Biochemist: Which surface does this minibinder cover? The target is a lipocalin/cytosolic fatty-acid binding domain-containing protein from Clostridiaceae.

Target sequence: MGRYTTDNGNIKLICNLDLDKYLGKWYEIGKFSARGQNGLDNVTATYTLKDNGKIKVYNEGFKEGKKRSITGSAGLRNKNCKGGLFVRFFWPFKSEYNVIKLAKDYRYAVVTGDDKSKLWILSRAPKMADKDYNEIINFLDSKGFKTGEILTTKQNWS

Starting binder: MSLAEALKNPEVAEVIRRLKEQMDKNGGHLAPNKDDPDQQRLTRLVGYPVFVFDLAEYLFQMD

The two are predicted to dock like this:
């Protein structure tokens, strides 16, 4: 059960995820924040495969027009479930990265962390269709997430 | 332990400030580094916390 579900939420992971299709750039549409506010605009995450088989994680956002970025590394938590990763930005700390919903064409992904207090809604485009967003909210409601606390990330690329 | 609780310890706050300085000097780039004394010290102060994403967010938002 734990191999193919989140440890704290007992939510099934997308284990048949095609990693090659998942790589590349994702726009953050919404998230939970421990600070209760989203202080960054135009947040993106870019995943690329490294020569050592790990995944380079490049997160970028803008605070008051100034770019902020951090790079980390990710790897499979279980080789039999590609939607379950560990992510590390600082040694020795790592956290779970769990893909719990993924569009068939990979146009959006829903990710949680070690528990339901961490949530990211990701999209291949900077703006998400209302139908897709509503489907994601209904899914998250059914899984017990506090969807009223989702912070919308401003995406205003020119 | 939450990041907010950890930050009440001035030694933790100082290590995090040093990590921010490293990040700024390296174009916003930090990576896992077992030989980094600041990353080692943070482990000793707080153990293996599950707040990696909270810490990254905090560093992104620091002035």
């Amino acid at each position: 059960m734990g191999r193919y579900t989140t440890d704290n939420g007992n939510i099934k992971l997308i284990c048949n995820l095609d990693l090659d299709k998942y790589l590349g750039k994702w726009y953050e549409i919404g998230k939970f924040s421990a600070r209760g506010q989203n202080g960054l605009d135009n947040v993106t995450a870019t995943y690329t495969l490294k020569d050592n088989g790990k995944i380079k994680v490049y997160n970028e956002g803008f605070k008051e027009g100034k770019k902020r970025s951090i790079t980390g590394s990710a790897g499979l938590r279980n080789k039999n479930c590609k939607g379950g990763l560990f992510v590390r930005f600082f040694w020795p700390f790592k956290s779970e990265y769990n893909v719990i919903k993924l569009a068939k064409d990979y146009r959006y992904a829903v990710v949680t962390g070690d528990d339901k207090s961490k949530l990211w809604i990701l999209s291949r485009a900077p703006k998400m269709a209302d139908k897709d967003y509503n489907e994601i909210i209904n899914f998250l409601d059914s899984k017990g997430f506090k969807t009223g606390e989702i912070l919308t990330t401003k995406q205003n690329w020119s | 332990m939450s990041l907010a609780e950890a930050l009440k310890n001035p030694e933790v706050a100082e290590v995090i400030r040093r990590l921010k300085e490293q990040m700024d000097k390296n174009g916003g780039h930090l990576a896992p580094n077992k030989d980094d004394p600041d990353q080692q010290r943070l482990t000793r102060l707080v153990g293996y916390p599950v707040f990696v994403f909270d810490l990254a967010e905090y560093l992104f938002q620091m002035d």

Structural biologist: It covers several strands and adjoining loops, including the target's aromatic stretch from F89 to F93, a patch around L40 and I70, and charged K31, K63, R68 and K118. All structures and outcomes here come from a prediction model, without experimental confirmation.

Biochemist: With the start as the running best, what does P49M/V50Q do?

Structural biologist: These binder loop residues rest on target F93 and D114, respectively. Predicted binding is much weaker, and the variant has no reliable pose. Losing proline may loosen the loop, though either mutation could be responsible.

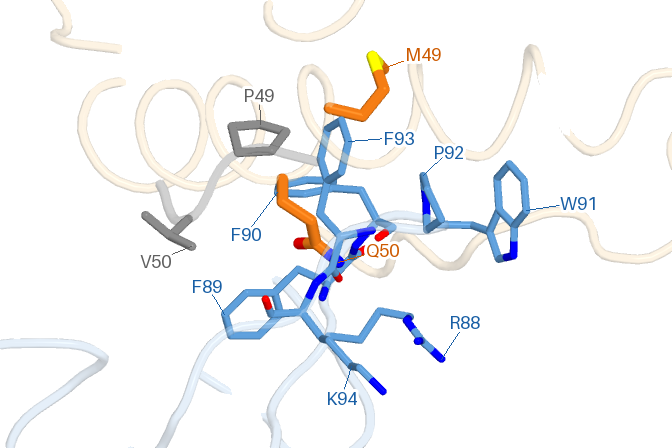
P49M/V50Q laid onto the earlier pose near target R88 to K94, with old side chains gray, new ones orange and target residues blue. Only one of the repeated predictions is pictured each time, with dashes for its possible hydrogen bonds; some don't hold up in repeat predictions, and the text doesn't count them.

Biochemist: And V50H/L59D?

Structural biologist: V50 touches target D114, while L59, in binder helix 4, lies against target F90. The pair is predicted to bind far worse, with no convincing placement. Burying a carboxylate against an aromatic ring could be costly, but histidine may contribute too.

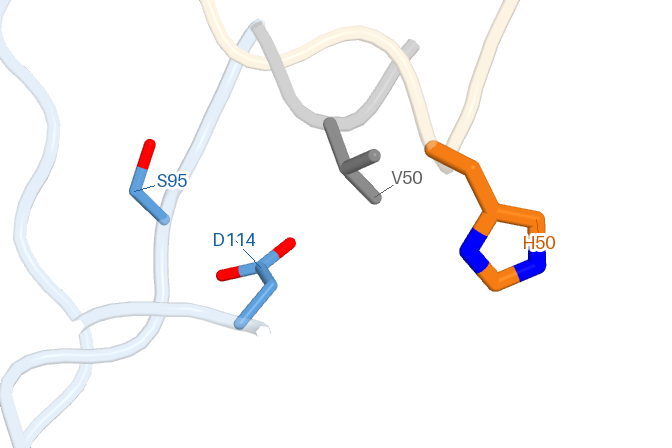
V50H beside target S95 and D114.

Biochemist: What about L55A/F60I, both in helix 4?

Structural biologist: L55 touches target F90, and F60 covers target L40, N59 and R68 to I70. Predicted binding hardly changes. Alanine still reaches F90, and isoleucine retains L40, R68 and S69, which may suffice. Neither mutation is kept.

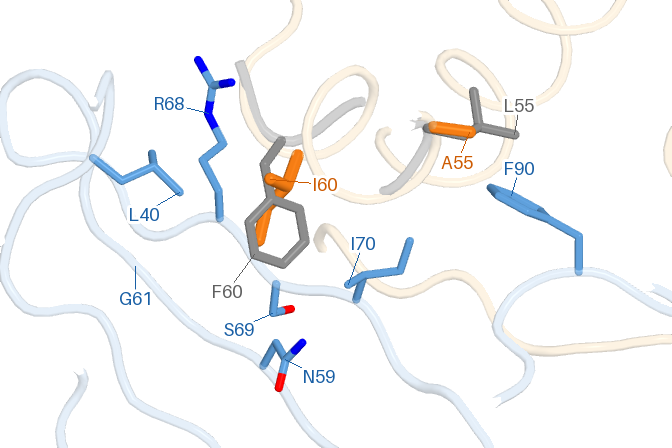
L55A/F60I with target L40, R68, I70 and F90.

Biochemist: Suppose L55A comes with V52A?

Structural biologist: V52, early in helix 4, contacts target F89 and F93 to S95, while L55 meets F90. This variant is predicted to bind worse. A52 keeps F93 and hydrogen-bonds through its backbone to S95, but shrinking both side chains may leave too little nonpolar bulk.

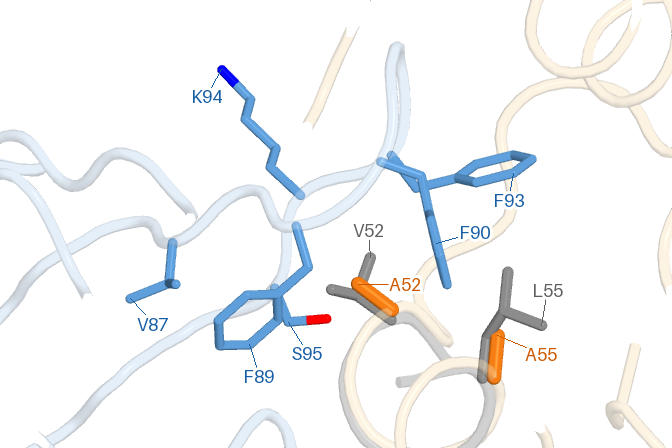
V52A/L55A near target F89, F90, F93 and S95.

Biochemist: How does L42A/F60I fare?

Structural biologist: L42, in helix 3, leans on target F93, and F60 occupies the L40 and I70 patch. Predicted binding is weaker. A42 makes no lasting contact, and isoleucine again misses N59 and I70. Since F60I was tolerated earlier, I suspect L42A.

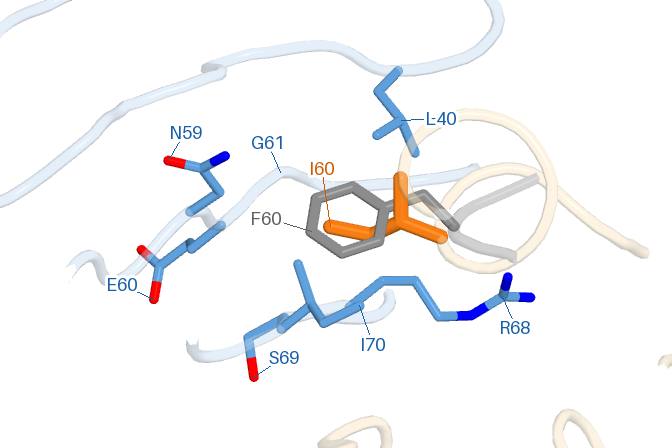
F60I among target L40, N59, R68 and I70.

Biochemist: What happens with L30Y/L59Y?

Structural biologist: Both leucines, one in a loop and one in helix 4, touch target F90. The variant is predicted to bind worse. Both tyrosines retain F90, and Y30 adds I70 and backbone bonds to S69 and T71. However, binder P32 and Q39 lose target W91, perhaps displaced by the larger rings.

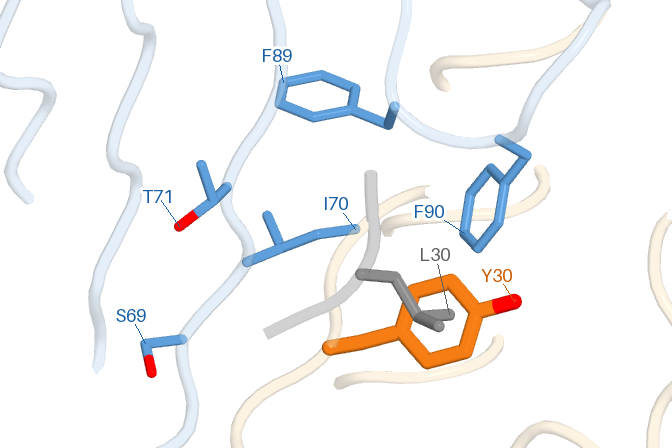
L30Y near target S69, I70, T71 and F90.

Biochemist: And F60M alone?

Structural biologist: The binder's phenylalanine sits against target L40, N59 and R68 to I70. With methionine, predicted binding is much stronger, making this the running best. It trades N59 for target E60, while binder A56 gains I70 and Q61 gains L40. A flexible nonpolar chain probably lets the helix settle more closely.

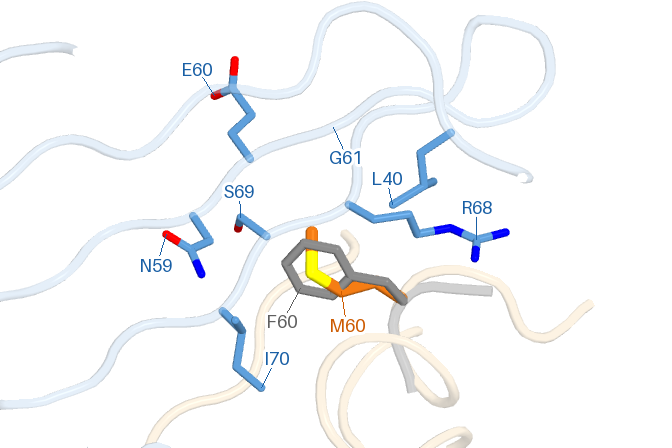
F60M with target L40, E60, R68 and I70.

Biochemist: What does M60D do there?

Structural biologist: Methionine contacts target L40, E60 and R68 to I70. Aspartate is predicted to bind far worse, and no dependable pose emerges. A short, charged group presumably suits L40 and I70 poorly, despite R68 nearby.

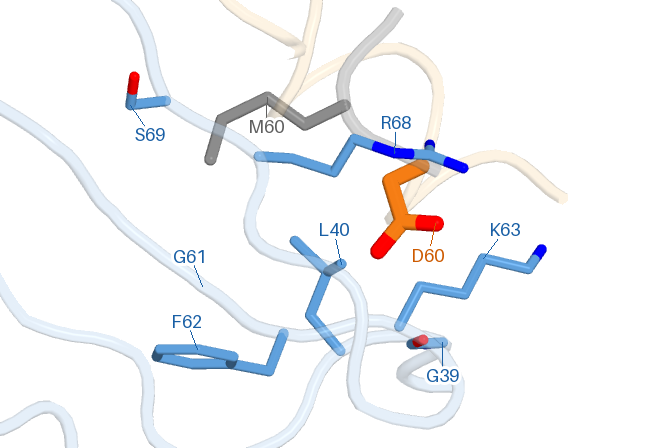
M60D laid onto the earlier pose beside target L40, K63 and R68.

Biochemist: How about D54Y?

Structural biologist: D54, in helix 4, forms a salt bridge with target K118. Predicted binding weakens. Tyrosine touches target A34 and K118 and bonds to the S117 backbone, apparently too little to replace the charge pair.

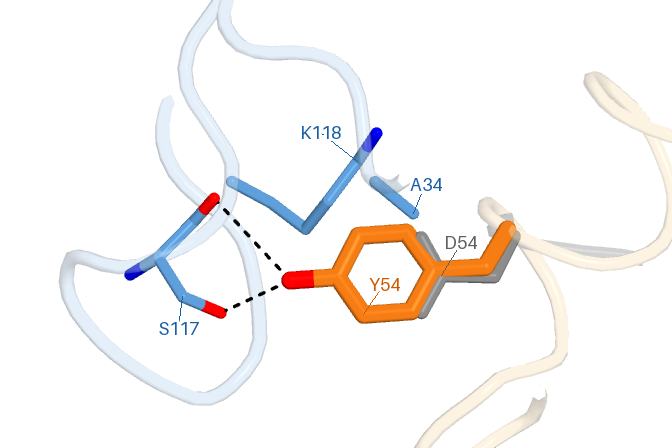
D54Y with target A34, S117 and K118.

Biochemist: And G47P/A56N?

Structural biologist: Loop residue G47 grazes target F93, and A56 in helix 4 nestles against target I70, F89 and F90. This pair is predicted to bind much worse. P47 has no persistent contact, N56 loses F90, and binder M60 loses its backbone bond to target R68. Proline may strain the loop, or asparagine may be too large and polar.

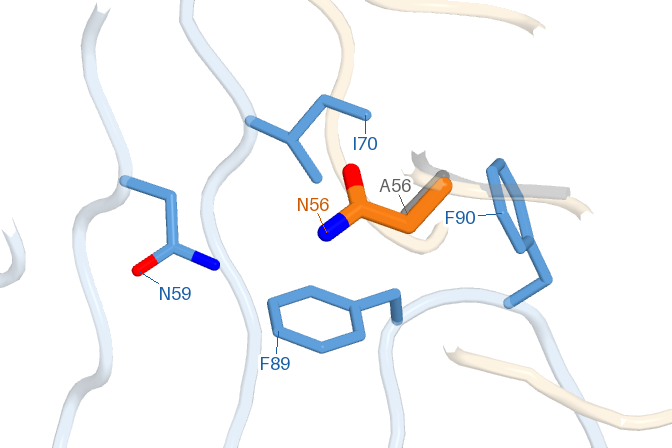
A56N among target N59, I70, F89 and F90.

Biochemist: What comes of Q39S/V50A?

Structural biologist: Q39, in helix 3, hydrogen-bonds to the backbone of target W91, and V50 now only brushes target S95 and D114. Predicted binding is stronger, so both join the running best. Serine loses the W91 bond, but A50 contacts D114 and forms a backbone bond to S95. Smaller side chains may allow a closer approach, though their effects can't be separated.

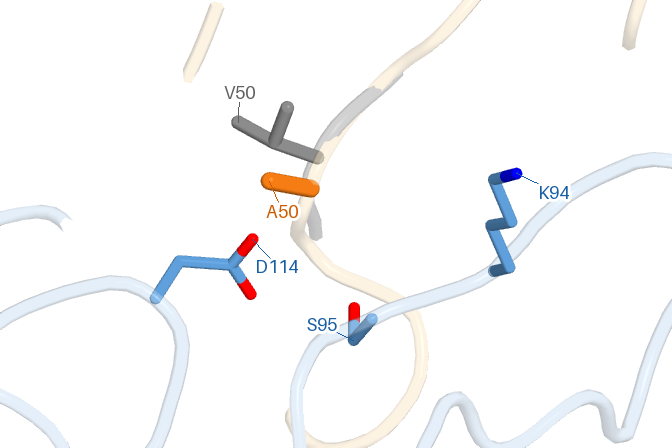
V50A beside target K94, S95 and D114.

Biochemist: What about Q61V?

Structural biologist: Q61, ending helix 4, touches target G39 and L40 and bonds to the G39 backbone. Predicted binding is about the same. Valine loses that bond but adds target R35, perhaps an even exchange. Glutamine stays.

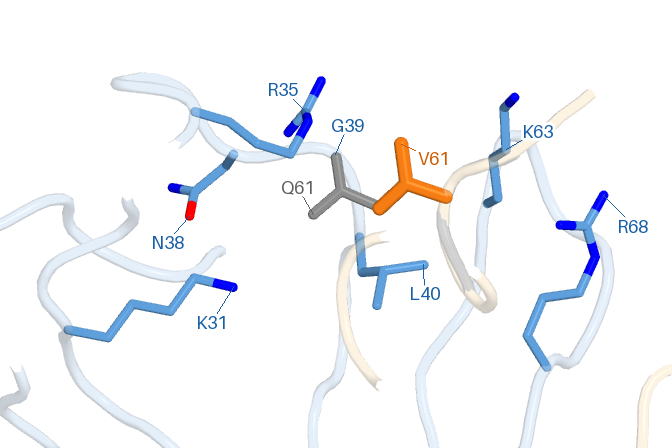
Q61V near target R35, G39, L40 and K63.

Biochemist: And P32D?

Structural biologist: This loop proline rests on target F90. The variant is predicted to bind about equally well. Aspartate pairs with target R88 and bonds to the W91 backbone, but binder G28 and H29 lose bonds to target S69, possibly cancelling the gain. Proline is retained.

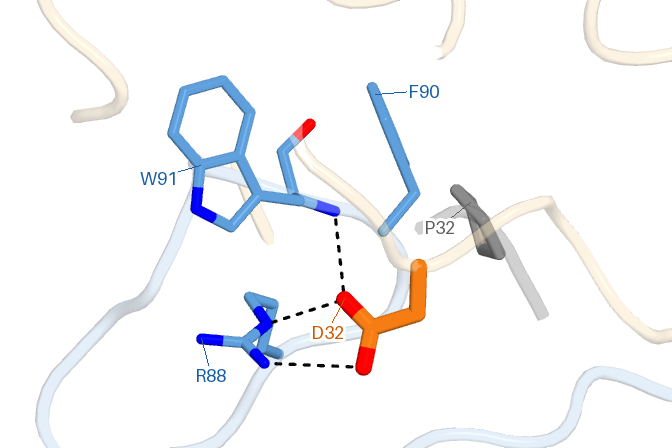
P32D with target R88, F90 and W91, the old binder laid onto the new pose.

Biochemist: How does M60R compare?

Structural biologist: M60 now touches target L40, E60, R68 and I70. Arginine is predicted to bind worse. Its long chain preserves most contacts, but likely brings an unwelcome positive charge near R68. Binder A50 and V52 also lose their backbone bonds to target S95.

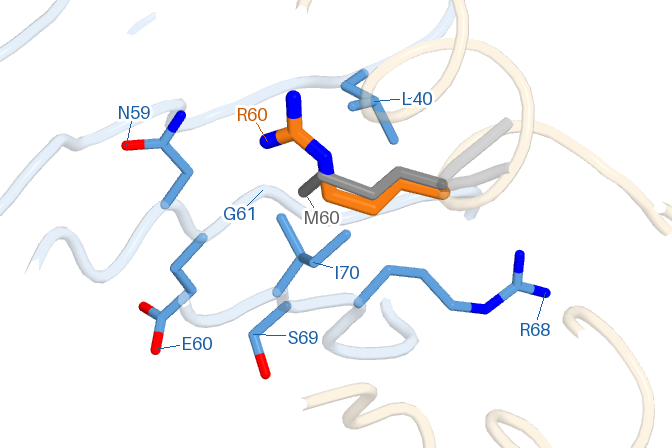
M60R among target L40, E60, R68 and I70.

Biochemist: What does T43A/V52A give?

Structural biologist: T43, in helix 3, touches target P92 and F93, and V52 meets target F89 and F93 to S95. There is no real change in predicted binding. A43 retains both partners, while A52 keeps K94 and the S95 backbone bond. Binder F51 gains F93, perhaps compensating. The running best stands.

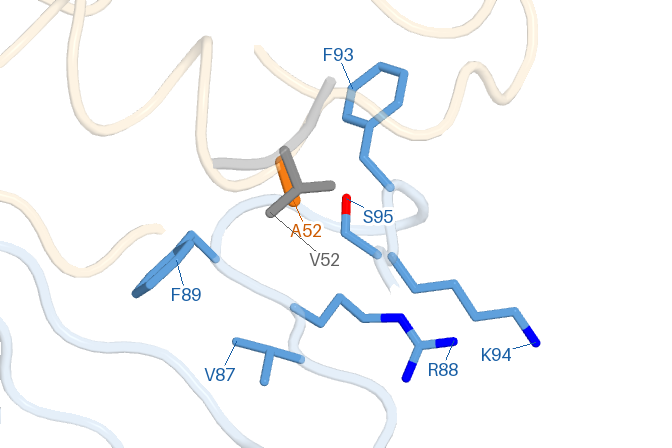
V52A near target F89, F93, K94 and S95.

Biochemist: And L42V?

Structural biologist: The binder's leucine lies against target F93. With valine, predicted binding is far weaker. It no longer holds any contact, and binder V46 loses F93 too. As with alanine, the side chain seems too short, and valine also favors helices less.

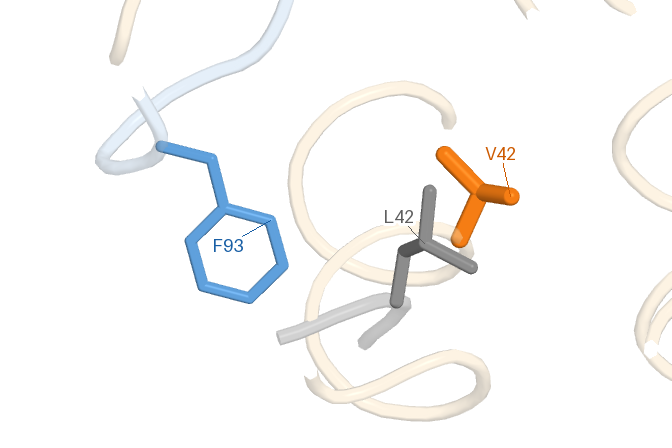
L42V beside target F93.

Biochemist: What about G47V/M62W?

Structural biologist: G47 skims target F93, while M62, in the binder's tail, makes a backbone bond to target R68. The variant is predicted to bind worse. Tryptophan keeps that bond and adds nothing, V47 has no stable contact, and binder V46 and P49 leave F93. The loop may need glycine, although both replacements came with another mutation.

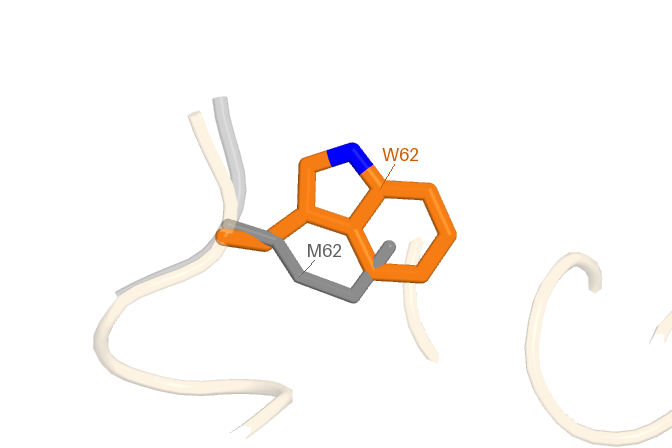
M62W, with no target residue close enough to draw.

Biochemist: How does V52A/L55M do?

Structural biologist: V52 contacts target F89 and F93 to S95, and L55 touches F90. This pair is predicted to bind better and becomes the running best. A52 keeps only its S95 backbone bond, M55 stays on F90, binder S39 bonds to target W91, and binder L3 reaches target A34 and R35. Binder L42 shifts from F93 to F90. Methionine may fill space that the double alanine left empty, but it never appears alone.

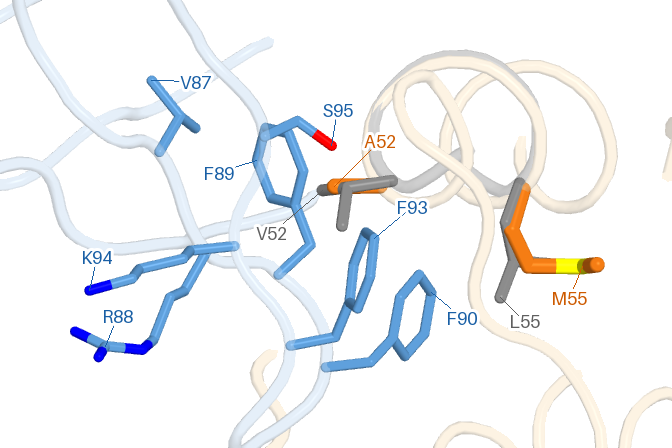
V52A/L55M with target F89, F90, F93 and S95.

Biochemist: And T43A/A50V?

Structural biologist: T43 now spans target F90 to F93 and bonds to the W91 backbone, while A50 touches target K118. Predicted binding is weaker. A43 retains only P92, and V50 meets S95 and D114 instead. Threonine may matter more in this arrangement, or valine may crowd the loop.

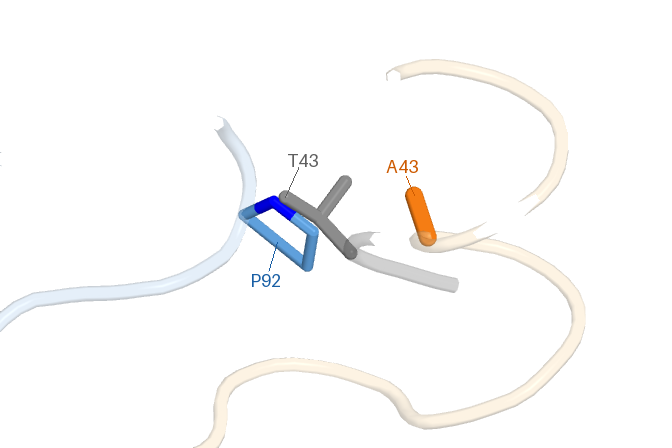
T43A beside target P92, the old binder laid onto the new pose.

Biochemist: Which design comes out best overall?

Structural biologist: The one carrying Q39S/V50A/V52A/L55M/F60M, which has a confidently modelled interface and is predicted to bind much better than the start.

Final binder: MSLAEALKNPEVAEVIRRLKEQMDKNGGHLAPNKDDPDSQRLTRLVGYPAFAFDMAEYLMQMD

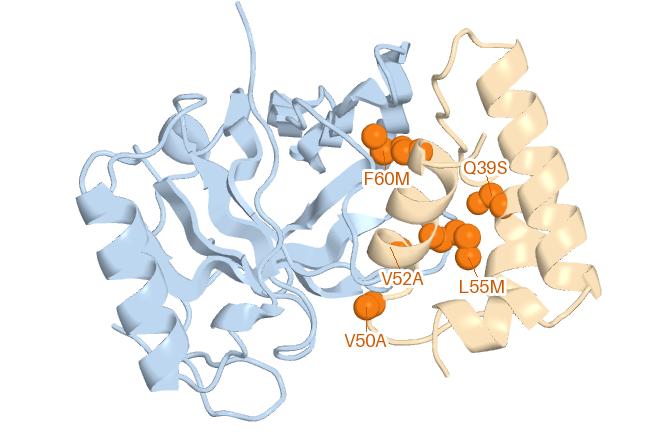
The whole final complex, target pale blue and binder pale orange, with side chains that differ from the start as orange spheres.

Biochemist: So what does this target want from a binder?

Structural biologist: The predictions favor nonpolar cover for its aromatic loop, supplied by binder L42, F51, F53, M55, A56 and L59, with S39 and T43 bonding to the target's W91 backbone. The clearest preference is flexible, uncharged methionine at binder position 60, against target L40 and I70. Small residues at binder 50 and 52 suit the surface around target S95 and K118, at least in the combinations seen. Binder D54 is best left acidic for target K118, and the model also pairs binder E57 and D63 with target K31 and K63.

The predictions disfavor either charge at binder position 60 and a shorter side chain at 42. With less certainty, because the mutations came in pairs, they also argue against replacing G47 or P49, putting polar groups at 50, 56 or 59, and placing tyrosines at both 30 and 59.